User: The target is an arylsulfatase regulator from Enterobacteriaceae.

Target sequence: MIDLTAEQRQLAKIVHDYASRFPQTADGDAQLLQGCYDYMDAFKRGMDSTSKVQMDYICLQYPGYFRFAKWMERLAQGIADGVIGVPKDH

Starting minibinder: GLSPEEIEKKETKVEKKKLKKIKKYLEKNSNDPKAKELIEEIDELLEKEPVTGLMVSGIFFEVVWYLIQ

Model: All structures and binding outcomes here are computed predictions, not measurements.

User: Binder Leu54 grazes target Phe66, Ser57 has no steady partner, and Ile68 rests against target Tyr37 and Met40. Is L54M+S57I+I68F expected to increase affinity?

Model: Yes, an increase is expected, making this mutant the current lead. Met54 meets target Met55, Cys59 and Phe66; Ile57 reaches target Ala69; Phe68 nestles among target Tyr37, Leu75, Val86 and Pro87. Broader hydrophobic coverage probably helps, though no single substitution can be credited.

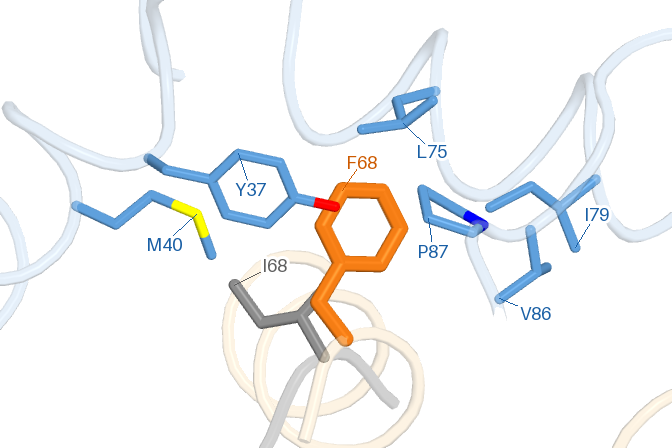
I68F near target Tyr37, Val86 and Pro87, with the old side chain gray, the new orange and target residues blue. In every panel, a dashed line is a polar contact in that particular model; a bond that most other predictions lack is treated as absent in the text.

User: Binder Gly58 only brushes target Met47. Is predicted binding worse after G58V?

Model: Yes, far worse than the current lead's, with no reliable pose modelled. Valine may be hard to accommodate in this particular design, but the contacts don't show why.

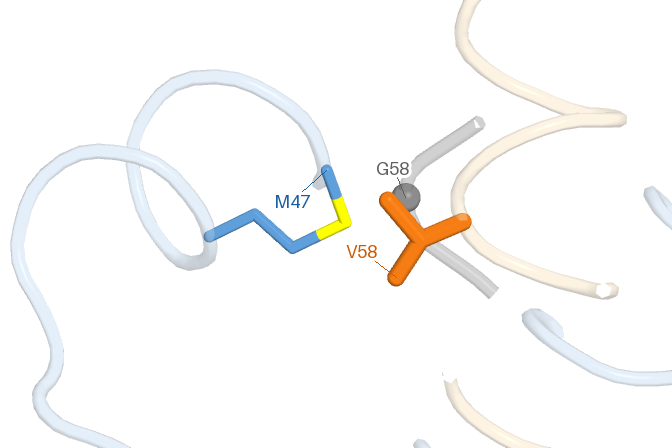
G58V overlaid on the earlier pose, beside target Met47.

User: Binder Tyr25 and Leu67 touch target Ile79, with Tyr25 also on Ala80. Phe61 sits among target Met40, Phe43, Lys44, Met47 and Met72. Is Y25H+F61S+L67F predicted to be stronger or weaker?

Model: Much weaker in the prediction, which yields no convincing complex. Small, polar serine plausibly leaves Phe61's hydrophobic pocket empty, though the other substitutions may contribute.

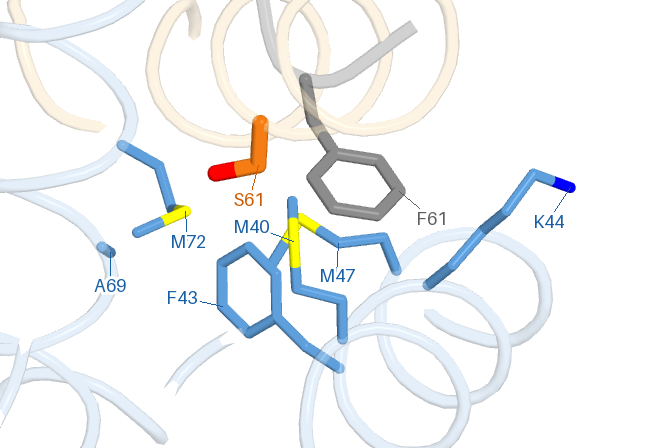
F61S among target Met40, Phe43, Met47 and Met72.

User: Binder Lys18 and Glu62 form salt bridges with target Glu73 and Lys44 respectively, while Val64 contacts target Met72, Leu75 and Ala76. Is K18R+E62Y+V64F expected to raise affinity?

Model: No; a large decrease is expected, and the binder's placement is uncertain. Crowding at position 64 or disturbed salt bridges could be responsible.

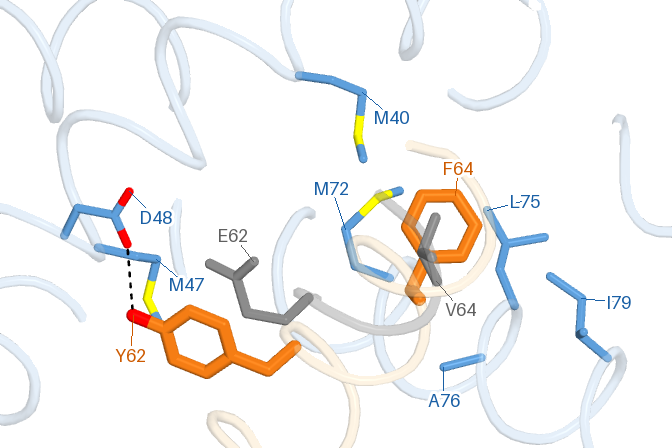
V64F and E62Y near target Met47, Met72 and Leu75.

User: Binder Phe68 lies against target Tyr37, Leu75, Val86 and Pro87. Does F68W worsen predicted binding?

Model: Yes, greatly. The modelled tryptophan gains target Met40 but loses Val86, suggesting that the larger ring fits this hollow less well.

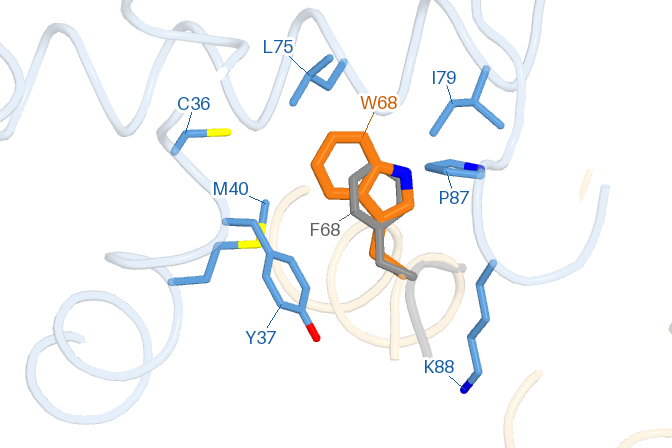
F68W among target Tyr37, Met40, Leu75 and Pro87.

User: Binder Phe60 leans on target Glu73. Is F60N modelled as stronger or weaker?

Model: Stronger, by prediction, and it becomes the current lead. Asn60 hydrogen-bonds to target Glu73 and Gln77 and touches Ala76, while binder Ile57 gains target Lys70 and Glu73. A small amide seems to suit this polar patch better than a ring.

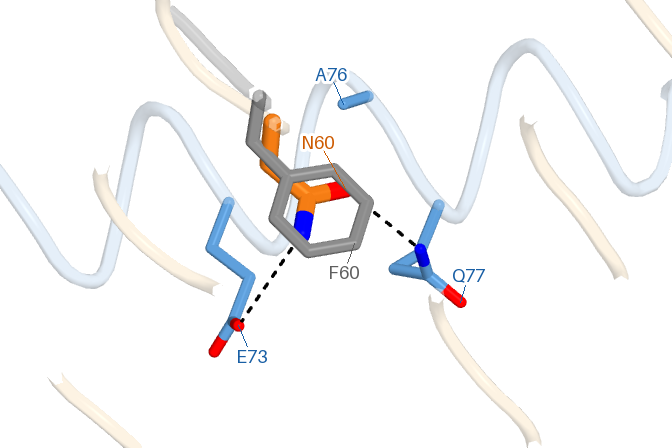
F60N beside target Glu73, Ala76 and Gln77.

User: Binder Met54 touches target Cys59 and Phe66, Asn60 bonds to target Glu73 and Gln77, and Phe61 fills its pocket. Is M54W+N60K+F61M expected to increase affinity?

Model: No; a steep drop is expected, with no dependable pose. Added bulk at 54, or losing the amide's hydrogen bonds or Phe61's ring, might explain it.

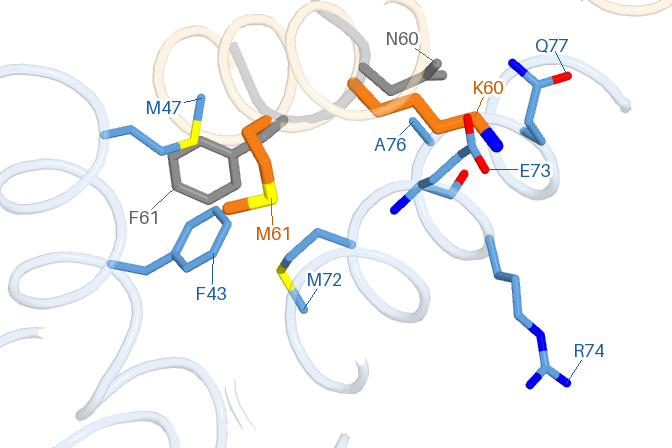
F61M and N60K overlaid on the earlier pose, near target Phe43, Glu73 and Gln77.

User: Binder Gly58 still just skims target Met47. Is G58V predicted to bind worse than the current lead?

Model: No, predicted binding improves this time, and the substitution is kept. Binder Val58 and Glu62 both settle against target Met47. Only F60N distinguishes this from the earlier G58V mutant, so Asn60 may let the helix sit in a way that accommodates valine.

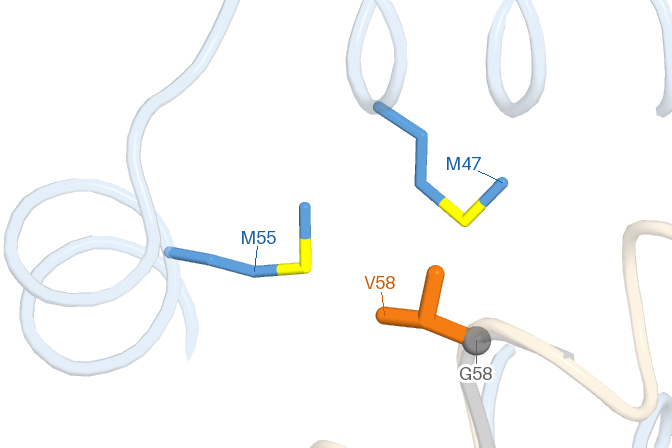
G58V beside target Met47 and Met55.

User: Binder Met55 makes only glancing contact with target Lys52. Is M55E predicted to be stronger or weaker?

Model: Stronger in the model, so it is carried forward. Glu55 forms a salt bridge with target Lys52, whose charge presumably favors an acid over a nonpolar neighbor.

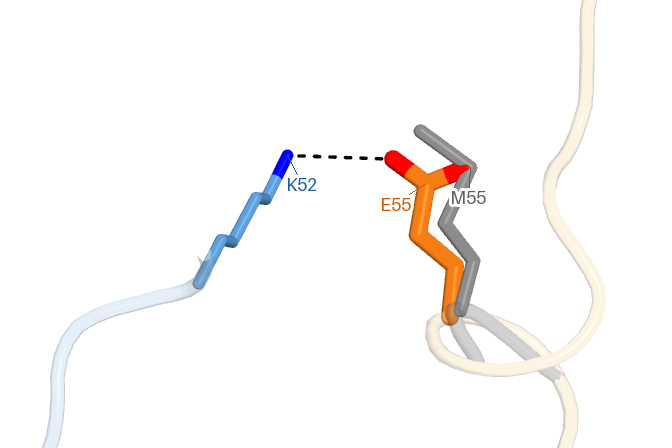
M55E beside target Lys52.

User: Binder Phe61 contacts target Met40, Phe43, Lys44, Met47 and Met72. Is F61I expected to raise affinity?

Model: No; a large decrease is expected. Isoleucine gains target Ala69 but loses Met40, Lys44 and Met72, and binder Glu62 leaves target Met47. The shorter, branched side chain apparently cannot span the pocket.

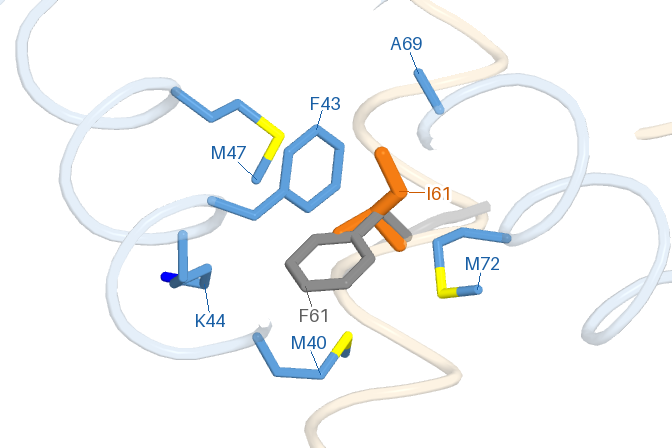
F61I among target Met40, Phe43, Met47 and Ala69.

User: Binder Glu62 pairs with target Lys44 and touches Met47, but lies near the target's like-charged Asp48. Does E62H worsen predicted binding?

Model: No, it is predicted to bind about the same, so Glu62 stays. His62 merely grazes target Asp48; lost attraction and relieved repulsion may cancel.

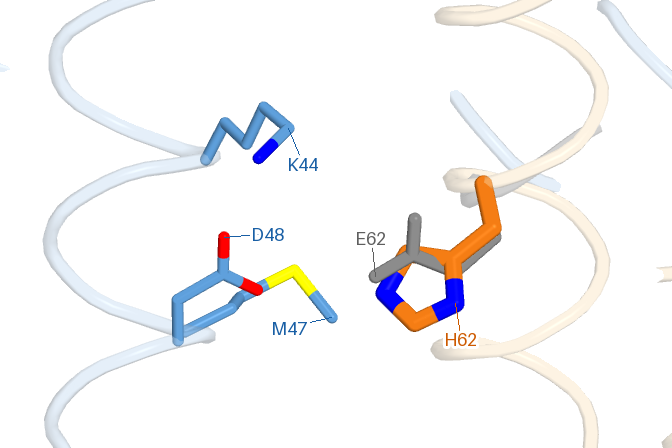
E62H near target Lys44, Met47 and Asp48.

User: Binder Lys18, though near target Lys70, has a salt bridge to target Glu73 and a backbone hydrogen bond with Gln77. Is K18E modelled as stronger or weaker?

Model: Far weaker, with no credible complex predicted. Reversing the charge likely turns attraction to target Glu73 into repulsion.

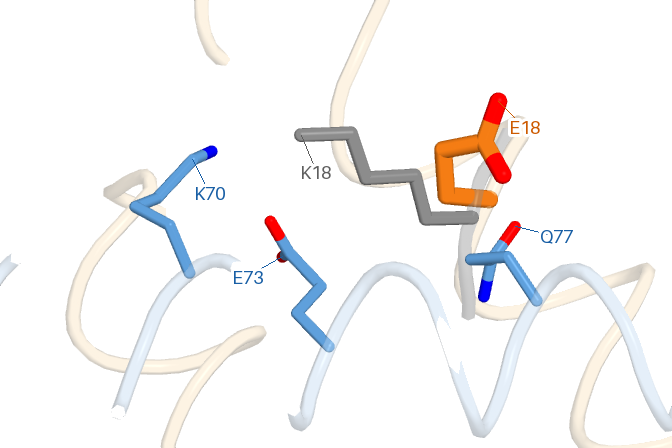
K18E overlaid on the earlier pose, near target Lys70, Glu73 and Gln77.

User: Binder Glu62 pairs with target Lys44, Val64 contacts target Met40, Leu75 and Ala76, and Leu67 meets target Ile79 and Val86. Is E62T+V64W+L67N expected to increase affinity?

Model: No; a sharp fall is expected, without a settled pose. Tryptophan may be too bulky, or asparagine too polar, for this hydrophobic stretch.

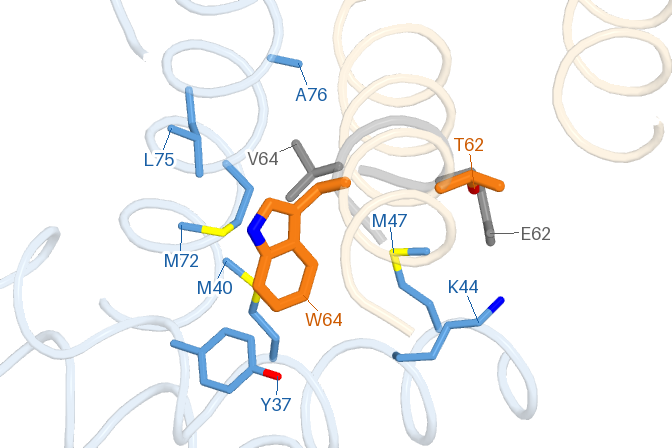
V64W and E62T overlaid on the earlier pose, near target Met40, Lys44 and Leu75.

User: Binder Asn60 bonds to target Gln77, Phe61 occupies its pocket, and Leu67 touches target Ile79 and Val86. Is predicted binding worse after N60F+F61I+L67F?

Model: Yes, far worse, and the model finds no clear placement. That fits, since Phe60 and Ile61 are each disfavored separately; L67F's share is unknown.

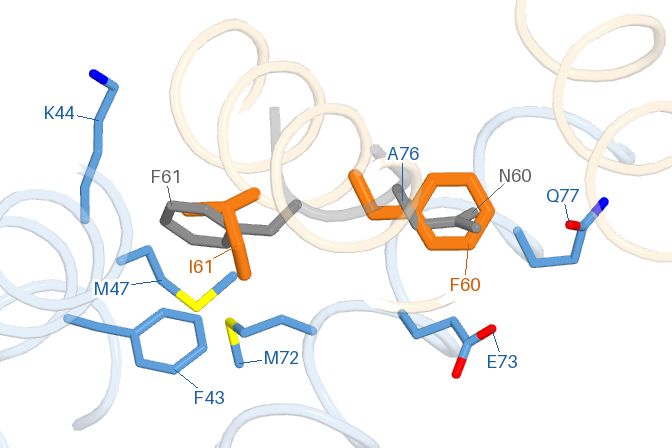
F61I and N60F near target Phe43, Met47, Glu73 and Gln77.

User: Binder Lys18 and Glu62 hold their salt bridges, and Ile57 lies along target Ala69, Lys70 and Glu73. Is K18M+I57Q+E62Q predicted to be stronger or weaker?

Model: Much weaker, with no trustworthy pose computed. Since position 62 tolerates histidine, losing Lys18's charge or Ile57's packing seems the likelier cause.

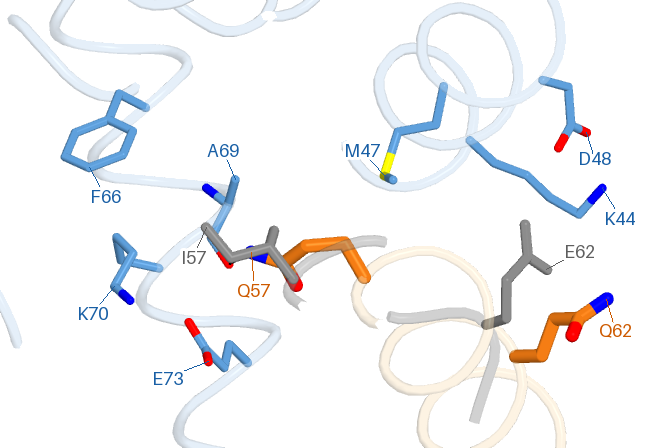
I57Q and E62Q near target Lys44, Ala69 and Lys70.

User: Binder Met54 touches target Met55, Asn60 bonds to target Gln77, and Trp65 covers target Met40, Asp41 and Lys44. Is M54R+N60H+W65I expected to raise affinity?

Model: No; a large loss is expected, and the pose is unresolved. Charge at a hydrophobic contact, altered hydrogen bonding or losing tryptophan's broad face could each matter.

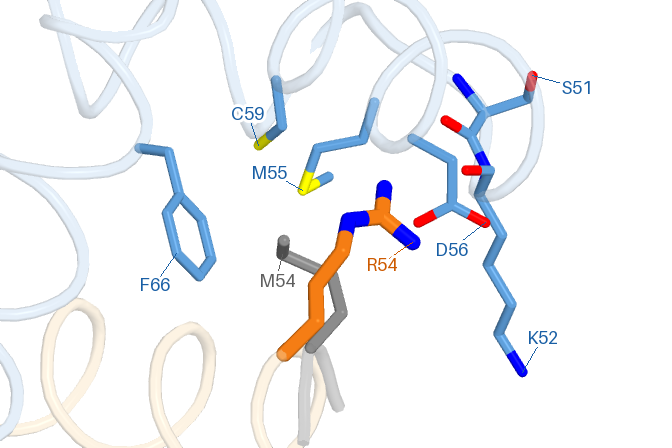
M54R overlaid on the earlier pose, near target Met55, Cys59 and Phe66.

User: Binder Tyr25 rests on target Ile79 and Ala80. Does Y25F worsen predicted binding?

Model: No, predicted binding is about level, and Tyr25 stays. Phenylalanine keeps those contacts, although binder Ile57 loses target Glu73. The hydroxyl appears dispensable.

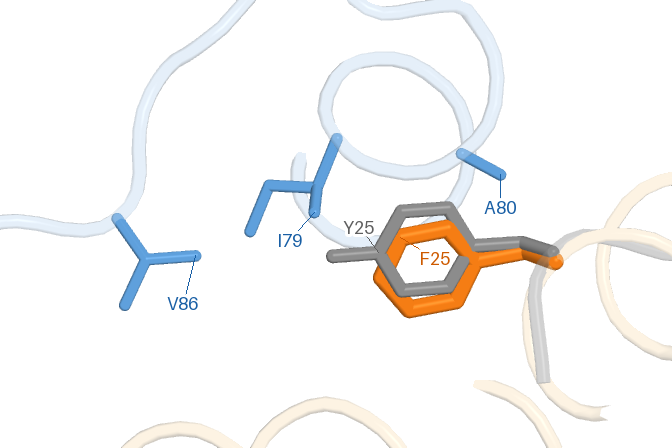
Y25F beside target Ile79, Ala80 and Val86.

User: Binder Phe68 now contacts target Tyr37, Met40, Val86 and Pro87. Is F68D modelled as stronger or weaker?

Model: Far weaker, with no reliable complex predicted. A short, charged side chain probably cannot replace a ring in this nonpolar hollow.

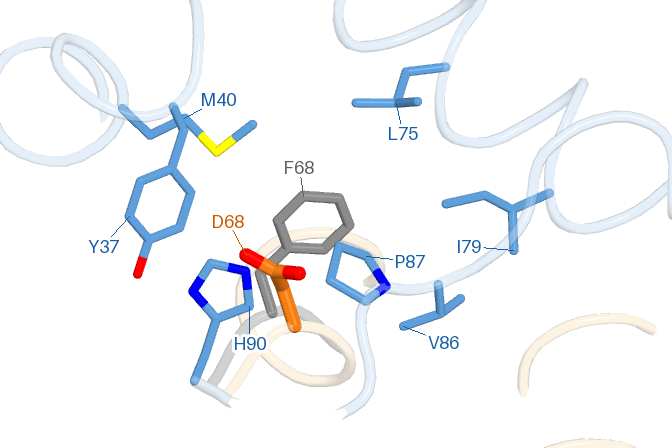
F68D overlaid on the earlier pose, near target Tyr37, Met40, Val86 and Pro87.

User: Which design comes out best, and what does this target want?

Model: The current lead, carrying L54M+M55E+S57I+G58V+F60N+I68F, is predicted to bind far better than the start, with a confidently modelled interface.

Final sequence: GLSPEEIEKKETKVEKKKLKKIKKYLEKNSNDPKAKELIEEIDELLEKEPVTGMEVIVINFEVVWYLFQ

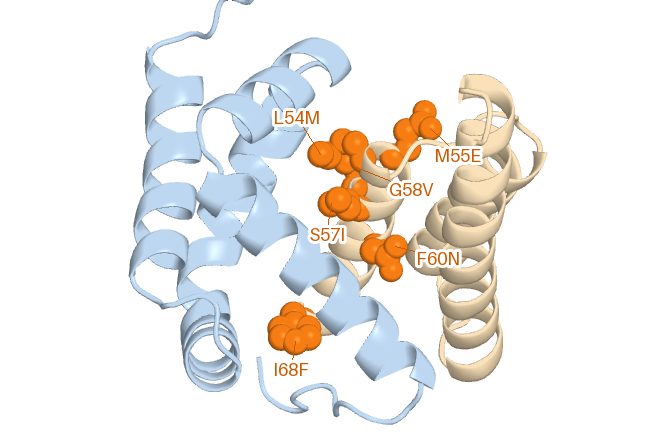
The final complex, with the target pale blue, the binder pale orange and side chains differing from the start as orange spheres.

The predictions favor a hydrophobic face on the binder's third helix: Phe61 in the pocket around target Phe43 and Met72, and Phe68 between target Tyr37 and Pro87. Binder Met54, Ile57, Val64, Trp65 and Leu67 extend that face, though none is tested alone. Val58 helps only once Asn60 is present.

Around the edges, they favor complementary partners: binder Lys18 for target Glu73, Glu55 for target Lys52, and Asn60 for target Gln77. Binder position 25 accepts tyrosine or phenylalanine, and 62 glutamate or histidine.

They argue against isoleucine at 61, tryptophan or aspartate at 68, and a negative charge at 18. Large rings at 64 also look risky, although that evidence comes only from combined substitutions.